# Minibinder mutations against a YafQ family toxin

The target was a YafQ family toxin from a type II toxin-antitoxin system of Acinetobacter radioresistens. Its site combined an exposed strand with neighbouring loops and helices.

Target sequence: MRFRDENRAVLPQLSDYTKEFLADWQRLSRSGGYDMGRLKEVIILMIAHDELLGAEWVDHALSGNPWKNCGELHVDGNFLLIYRIETLSKFKMVILVHTGAYSELFK

Starting minibinder, 78 residues: MIDEPKEVLEEWFEEYVERYGLYEFDFNDPEQRELMDKIKTTLRLLFMIEMTESGDMSIEEIDEIFDVLWDEIVEELE

Modelled complex:
């Protein structure tokens, strides 16, 4: 019996993504310079968790327009995932907004 | 790559059913329909993530497969 099976029934969240996120994903996949496996890992952790990611992801809120209600995390170095939290009716959703290098996302 | 994509989607779907108490889905309840739509978009994202690791399929191909499997899962509720 696994004593530390933390993968048990962690309550999943509702989620979605933007057209911009999808375009970013496809661009990064074609480039080959990004650890897409690590990006997939963090997205699954976000959806499977109610709240906190580990400190290694450097997850934090963004401030200022246009980033209201957005957060960012570091997939690897300056490789970022930007997301937004929305409440629809009574359901909290995590919306994937952008992904890519810092310089691409914050020109 | 996943070997049995329908079985994986069914497992994910069951977790959401348990989370949101949808054991007896009411097609006439607008709130339950909205929730089911949000579950669908979530599972589409998870499916896309799993299927793109292989690199064998386009996003459009993945979406077509997802739509077929989703219809089968929902039909079993009816």
């Amino acid at each position: 019996m696994r004593f530390r099976d933390e993968n048990r029934a962690v309550l999943p969240q509702l989620s979605d993504y933007t057209k911009e996120f999808l375009a970013d994903w496809q661009r990064l996949s074609r480039s080959g310079g990004y650890d897409m496996g690590r990006l997939k890992e963090v997205i699954i952790l976000m959806i499977a968790h109610d709240e906190l990611l580990g400190a290694e992801w450097v997850d934090h809120a963004l401030s200022g327009n246009p980033w209201k209600n957005c957060g960012e995390l570091h997939v690897d170095g300056n490789f970022l995932l930007i997301y937004r939290i929305e409440t629809l009716s009574k359901f909290k959703m995590v919306i994937l907004v952008h992904t890519g290098a810092y310089s691409e996302l914050f020109k | 790559m996943i070997d049995e994509p329908k079985e994986v989607l069914e497992e994910w779907f069951e977790e959401y059913v348990e989370r949101y108490g949808l054991y007896e889905f009411d097609f006439n309840d607008p709130e339950q329909r909205e929730l089911m739509d949000k579950i669908k978009t979530t599972l589409r994202l998870l499916f896309m993530i799993e299927m793109t690791e292989s690199g064998d399929m386009s996003i459009e191909e993945i979406d077509e497969i997802f739509d077929v499997l989703w219809d089968e899962i929902v039909e079993e509720l009816e």

The binder's helix 2 lay along target Ser15 to Tyr17, flanked by helices 1 and 3. All structures came from modelling, and effects on binding were predicted from those structures rather than measured. Each design was made from, and compared with, the best one so far, called the parent.

## 1. Y23E/T41P/D63T

Y23E/T41P/D63T was predicted to be beneficial and became the parent. In helix 2, Pro41 still touched target Asp16 but lacked threonine's hydrogen bond to the target Ser15 backbone. Binder Arg44 gained a salt bridge to Asp16, and binder Glu34 and Lys38 reached target Phe91, perhaps compensating. Positions 23 and 63 had no stable contacts, and no single mutation could be credited.

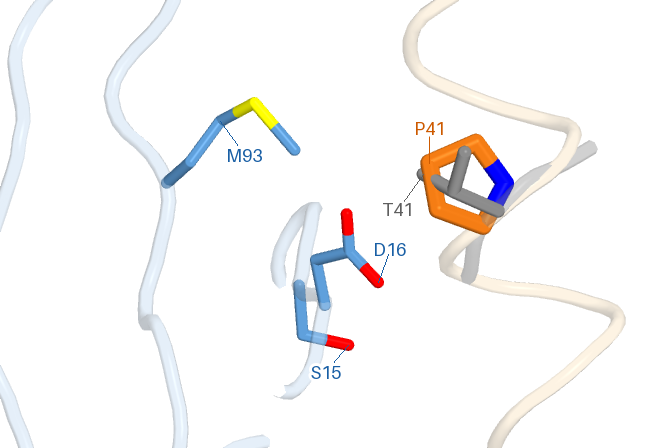
T41P, with the old side chain gray, the new one orange, and target Ser15, Asp16 and Met93 blue. Each close-up shows one of several predicted models, with close polar atoms joined by dashes; the text counts only contacts that most of the models share.

## 2. D3E/G21I/E24Y

The loop mutations D3E/G21I/E24Y were predicted to be deleterious. Only Tyr24 reached the target, at Ala9. The binder shifted, parting its Tyr16 from target Leu14 and its Arg19 from target Leu11. Replacing a flexible glycine may have strained the loop.

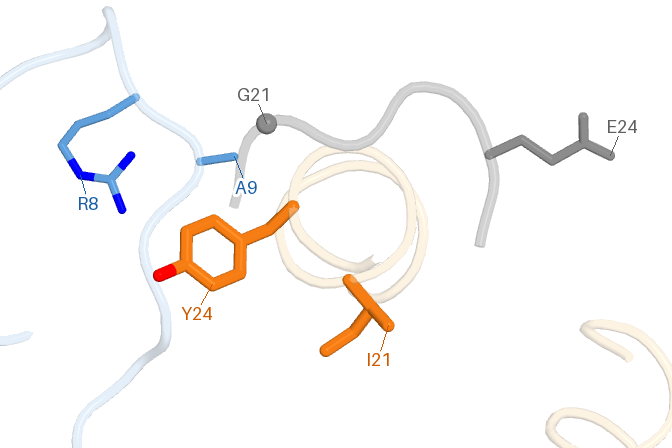
E24Y and G21I near target Arg8 and Ala9, with the old binder overlaid on the new pose.

## 3. M1D

M1D was predicted to be beneficial and was carried forward into the new parent. Neither residue at the binder's N terminus held a target contact, so no direct interaction explained the gain. Elsewhere, binder Glu15 met target Arg4 and binder Glu31 met target Phe91, while binder Tyr16 stopped packing against target Pro12 and Leu14.

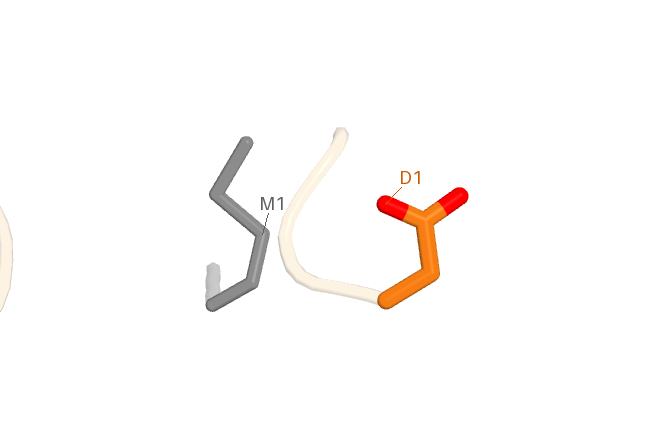
M1D, with the old binder overlaid on the new pose and no target residue close enough to draw.

## 4. I49L/S58T/I59V

I49L/S58T/I59V was predicted to be neutral, so the parent stayed. In helix 2, Leu49 exchanged target Ile44 for Trp25 while keeping Lys40 and Ile43. In helix 3, the smaller Val59 retained target Leu22 but lost Trp25 and Gln26. Loop position 58 had no stable contact either way. Gains and losses may have balanced.

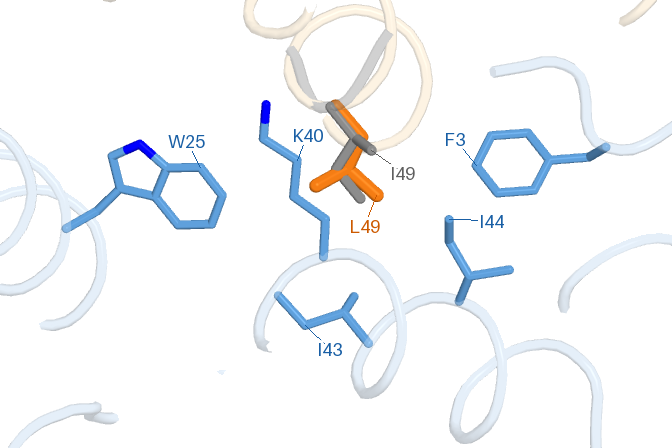
I49L among target Phe3, Trp25, Lys40, Ile43 and Ile44.

## 5. E24Y

On its own, E24Y was predicted to be deleterious. This loop position made no lasting target contact as either glutamate or tyrosine. Binder Glu15 lost its packing against target Arg4, but the contacts offered no clear explanation.

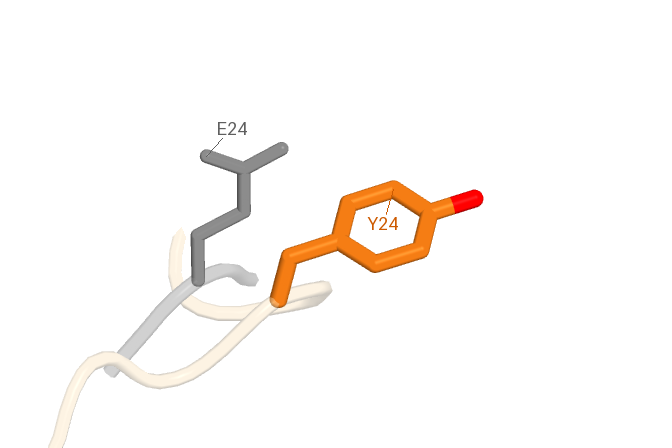
E24Y, with no target residue close enough to draw.

## 6. Y16K/Y20F/I49K

Y16K/Y20F/I49K was predicted to be strongly deleterious. In helix 1, Lys16 lost tyrosine's contacts with target Leu11 and Pro12, and Phe20 moved onto those residues from target Leu14 as the binder shifted. Lys49 lost target Ile43 and placed a positive charge beside target Lys40 and Ile44. Both lost aromatic packing and charge repulsion could have contributed.

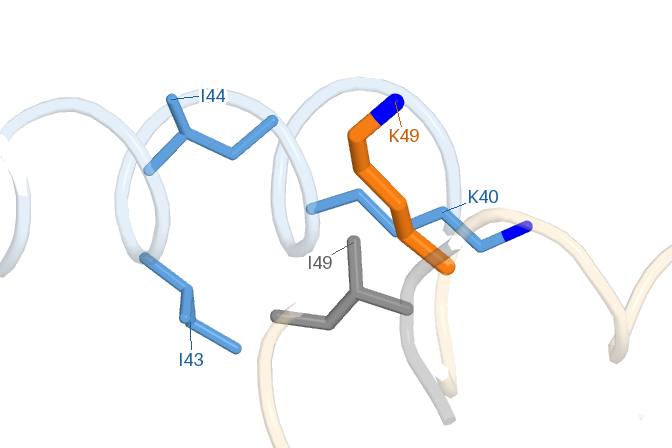
I49K beside target Lys40, Ile43 and Ile44.

## 7. K38Q/T42V/I49K

A strongly deleterious effect was predicted for K38Q/T42V/I49K. The binder could not be placed reliably, leaving its new contacts unknown. In the parent, Lys38 lay across target Leu14, Leu88, Phe91 and Met93, and Thr42 hydrogen-bonded to the target Ser15 backbone. Glutamine's shorter nonpolar stretch, valine's lack of a hydroxyl and the charge at position 49 were all plausible causes.

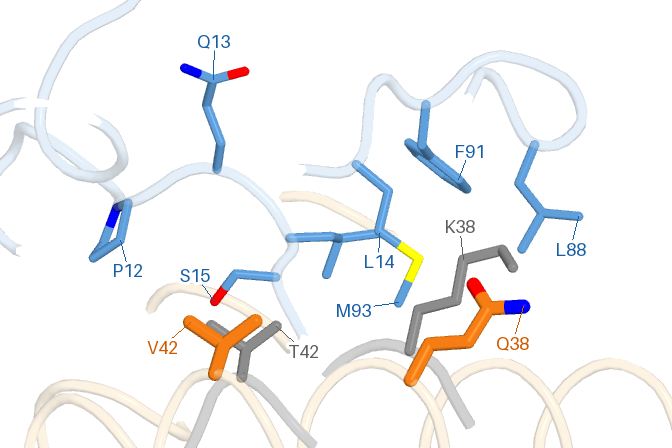
K38Q and T42V with target residues including Leu14, Ser15, Leu88, Phe91 and Met93.

## 8. I49L

I49L alone was predicted to be neutral and was not kept. Leucine held on to target Ile43 and gained Trp25, giving up Lys40 and Ile44. This largely hydrophobic patch appeared to accept either branched shape. Binder Glu15 again lost its packing against target Arg4, suggesting that this contact was dispensable.

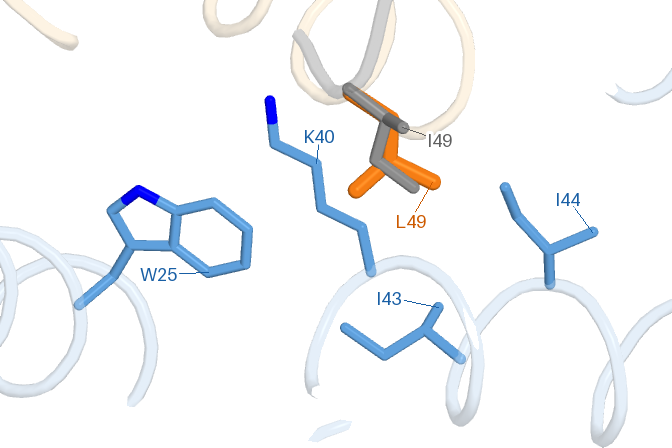
I49L with target Trp25, Lys40, Ile43 and Ile44.

## 9. I59V

I59V by itself was predicted to be deleterious. One carbon smaller, valine still touched target Leu22 and Gln26 but no longer reached Trp25, and helix 1 contacts rearranged. The same mutation had been tolerated in design 4, possibly because binder Leu49 covered Trp25 there.

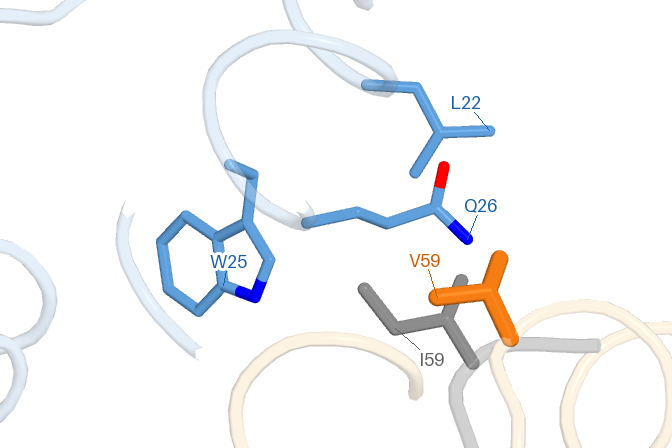
I59V against target Leu22, Trp25 and Gln26.

## 10. L35K/R44N/M48V

The helix 2 mutations L35K/R44N/M48V were predicted to be deleterious. Lys35 stayed against target Phe91. Asn44 replaced the salt bridge to target Asp16 with a hydrogen bond to Tyr17. Where Met48 had covered target Tyr17 and Trp25, valine only grazed Tyr17. The shorter side chains probably cost both charge pairing and packing.

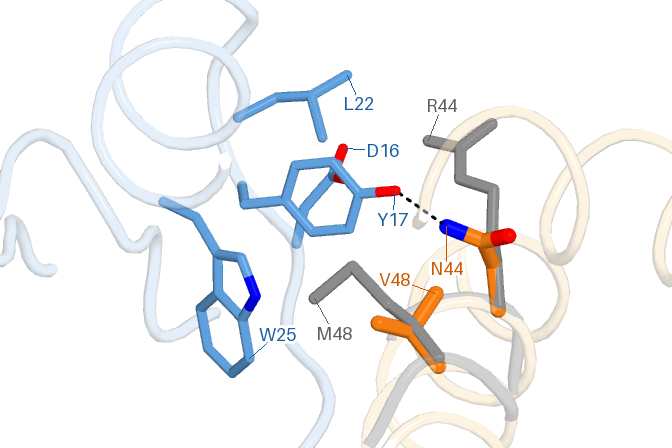
M48V and R44N with target Asp16, Tyr17, Leu22 and Trp25.

## 11. E11D/I39Y/I59F

For E11D/I39Y/I59F, the predicted effect was deleterious. Asp11 lost a marginal contact with target Arg4, and Phe59 kept isoleucine's partners. Ile39 had only brushed target Leu14, whereas Tyr39 lay against Leu14 and Pro12 and hydrogen-bonded to the latter's backbone. The binder shifted and helix 1 lost contacts with target Phe3, Arg4 and Leu11, perhaps because of the added bulk.

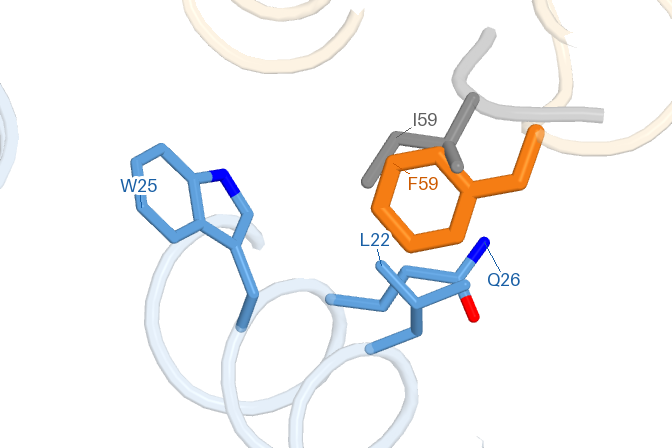
I59F against target Leu22, Trp25 and Gln26.

## 12. E34Y

E34Y was predicted to be deleterious. In helix 2, Glu34 had hydrogen-bonded to target Ser89, while tyrosine rested on target Leu88 instead. Helix 1 contacts also rearranged. A polar partner seemed to suit this target loop better than added aromatic surface.

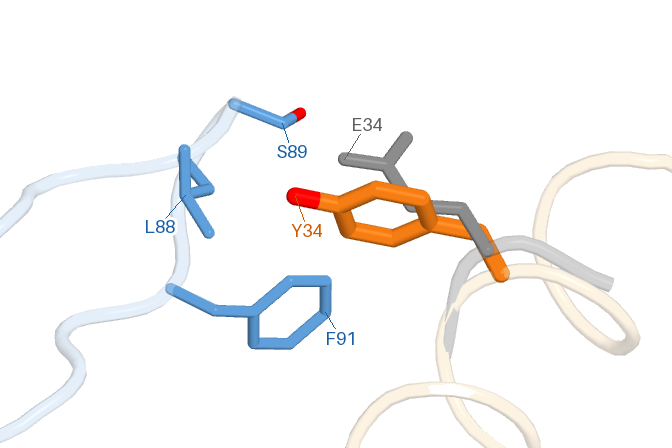
E34Y near target Leu88, Ser89 and Phe91.

## 13. L45N

The single mutation L45N was predicted to be strongly deleterious. Leu45 of helix 2 had nestled against target Tyr17 and Leu96. Asparagine kept Tyr17 and added a hydrogen bond to target Ser15, but lost Leu96. That bond apparently could not offset placing a polar amide on a hydrophobic surface.

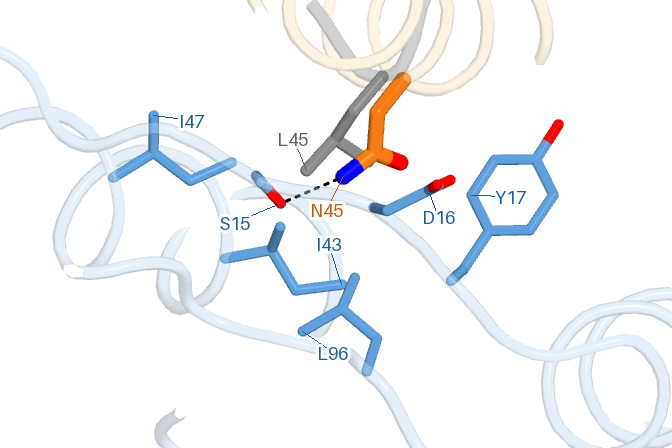
L45N among target Ser15, Asp16, Tyr17, Ile43, Ile47 and Leu96.

## 14. Y16Q

A deleterious effect was predicted for Y16Q. Tyrosine had covered target Leu11 and hydrogen-bonded to the Pro12 backbone, whereas glutamine scarcely reached Pro12. Binder Tyr20 also lost target Leu14, suggesting that the ring at position 16 helped seat helix 1.

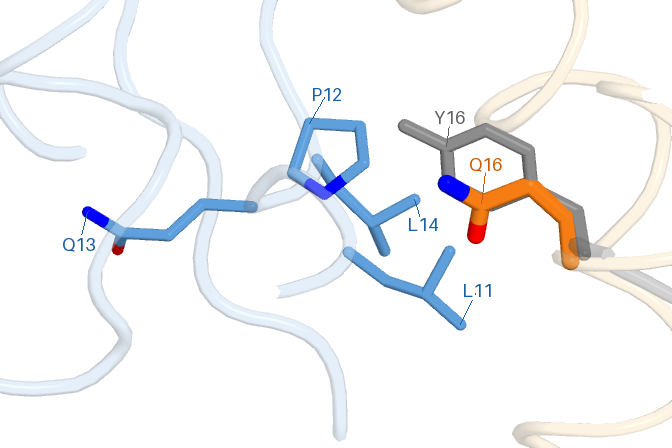
Y16Q beside target Leu11, Pro12, Gln13 and Leu14.

## 15. E31Q/L35F/R44Q

E31Q/L35F/R44Q was predicted to be strongly deleterious. Gln31 lost both the salt bridge to target Lys90 and the packing against Lys90 and Phe91. Gln44 lost the bridge to target Asp16 and only skimmed Tyr17. Phe35, like leucine, touched target Phe91. Removing the charge pairs was a likely cause, although the larger ring could have contributed.

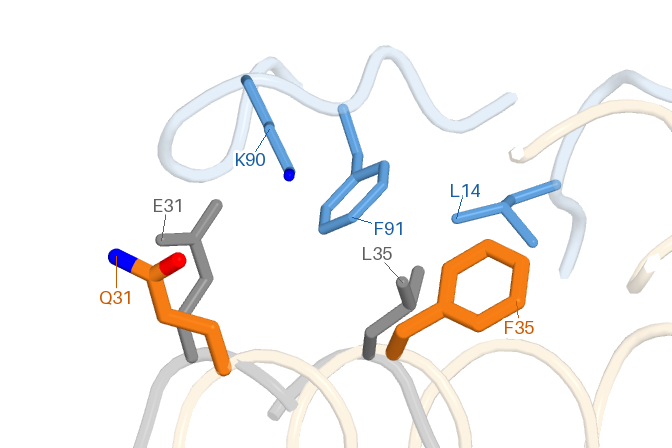
L35F and E31Q with target Leu14, Lys90 and Phe91.

## 16. T42Y

T42Y was predicted to be strongly deleterious, and no dependable binding arrangement emerged. In the parent, Thr42 touched target Leu14 and hydrogen-bonded to the Ser15 backbone, including through its own backbone. Such a close approach probably left no room for an aromatic ring.

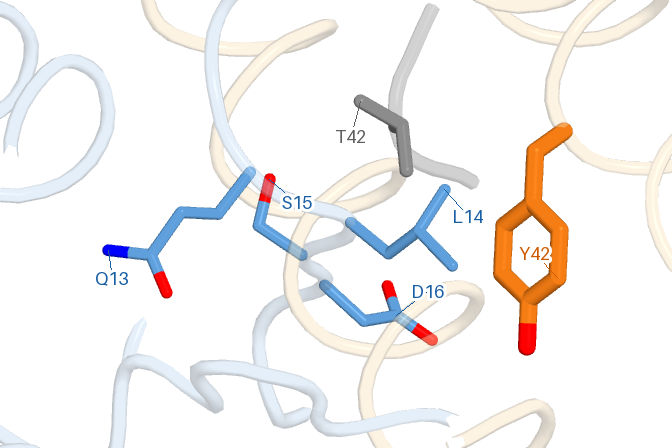
T42Y overlaid on the parent's pose, with target Gln13, Leu14, Ser15 and Asp16.

## 17. R44E/E50L/E60K

Together, R44E/E50L/E60K were predicted to be deleterious. Glu44 gave up the salt bridge to target Asp16, which it would be expected to repel, and instead packed against and hydrogen-bonded to target Tyr17. Leu50 lost a faint contact with target Met1, and Lys60 in helix 3 lost the hydrogen bond to target Gln26. Their separate contributions remained unresolved.

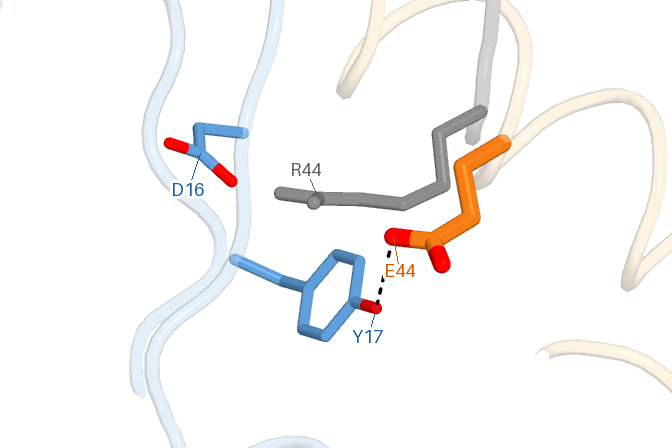
R44E beside target Asp16 and Tyr17.

## 18. E15T/Y16P/L35M

The prediction for E15T/Y16P/L35M was strongly deleterious. Thr15 lost glutamate's salt bridge to target Arg4, and neither it nor Pro16 retained the contacts around target Leu11 and Pro12. Met35 stayed against target Phe91, but the binder shifted. Proline lacks a backbone amide hydrogen and may have distorted helix 1.

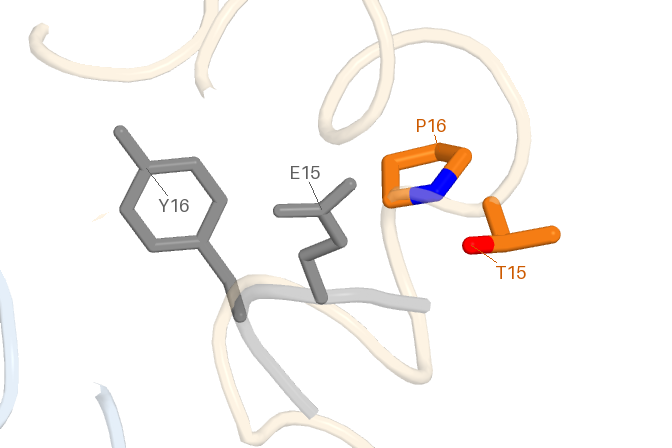
E15T and Y16P, with the old binder overlaid on the new pose and no target residue close enough to draw.

## The best design

Design 3, carrying M1D/Y23E/T41P/D63T, was the best overall, and its mutations together were predicted to be strongly beneficial relative to the start.

Final sequence: DIDEPKEVLEEWFEEYVERYGLEEFDFNDPEQRELMDKIKPTLRLLFMIEMTESGDMSIEEITEIFDVLWDEIVEELE

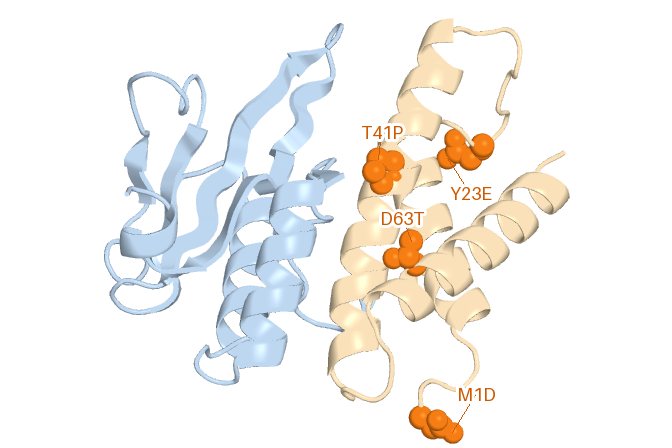
The final complex, with the target pale blue, the binder pale orange and side chains differing from the start as orange spheres.

## What the predictions favored

Helix 2 carried the core of the modelled interface. The predictions favored a small threonine at binder position 42 against the target Ser15 backbone, and hydrophobic Leu45 against target Tyr17 and Leu96. Binder position 49 accepted isoleucine or leucine. On the flanks, aromatic Tyr16 suited target Leu11 and Pro12, and Ile59 was large enough to reach target Trp25.

Around this core, the predictions favored matched polar partners, such as binder Glu34 with target Ser89. Support came only from combined mutations for the salt bridges from binder Glu31 and Arg44 to target Lys90 and Asp16, and for the long side chains of binder Lys38 and Met48.

The predictions disfavored bulk at binder position 42, a polar amide at 45 or 16, and tyrosine at 24 or 34. Less certainly, they argued against lysine at 49, proline at 16 and loss of the positive charge at 44.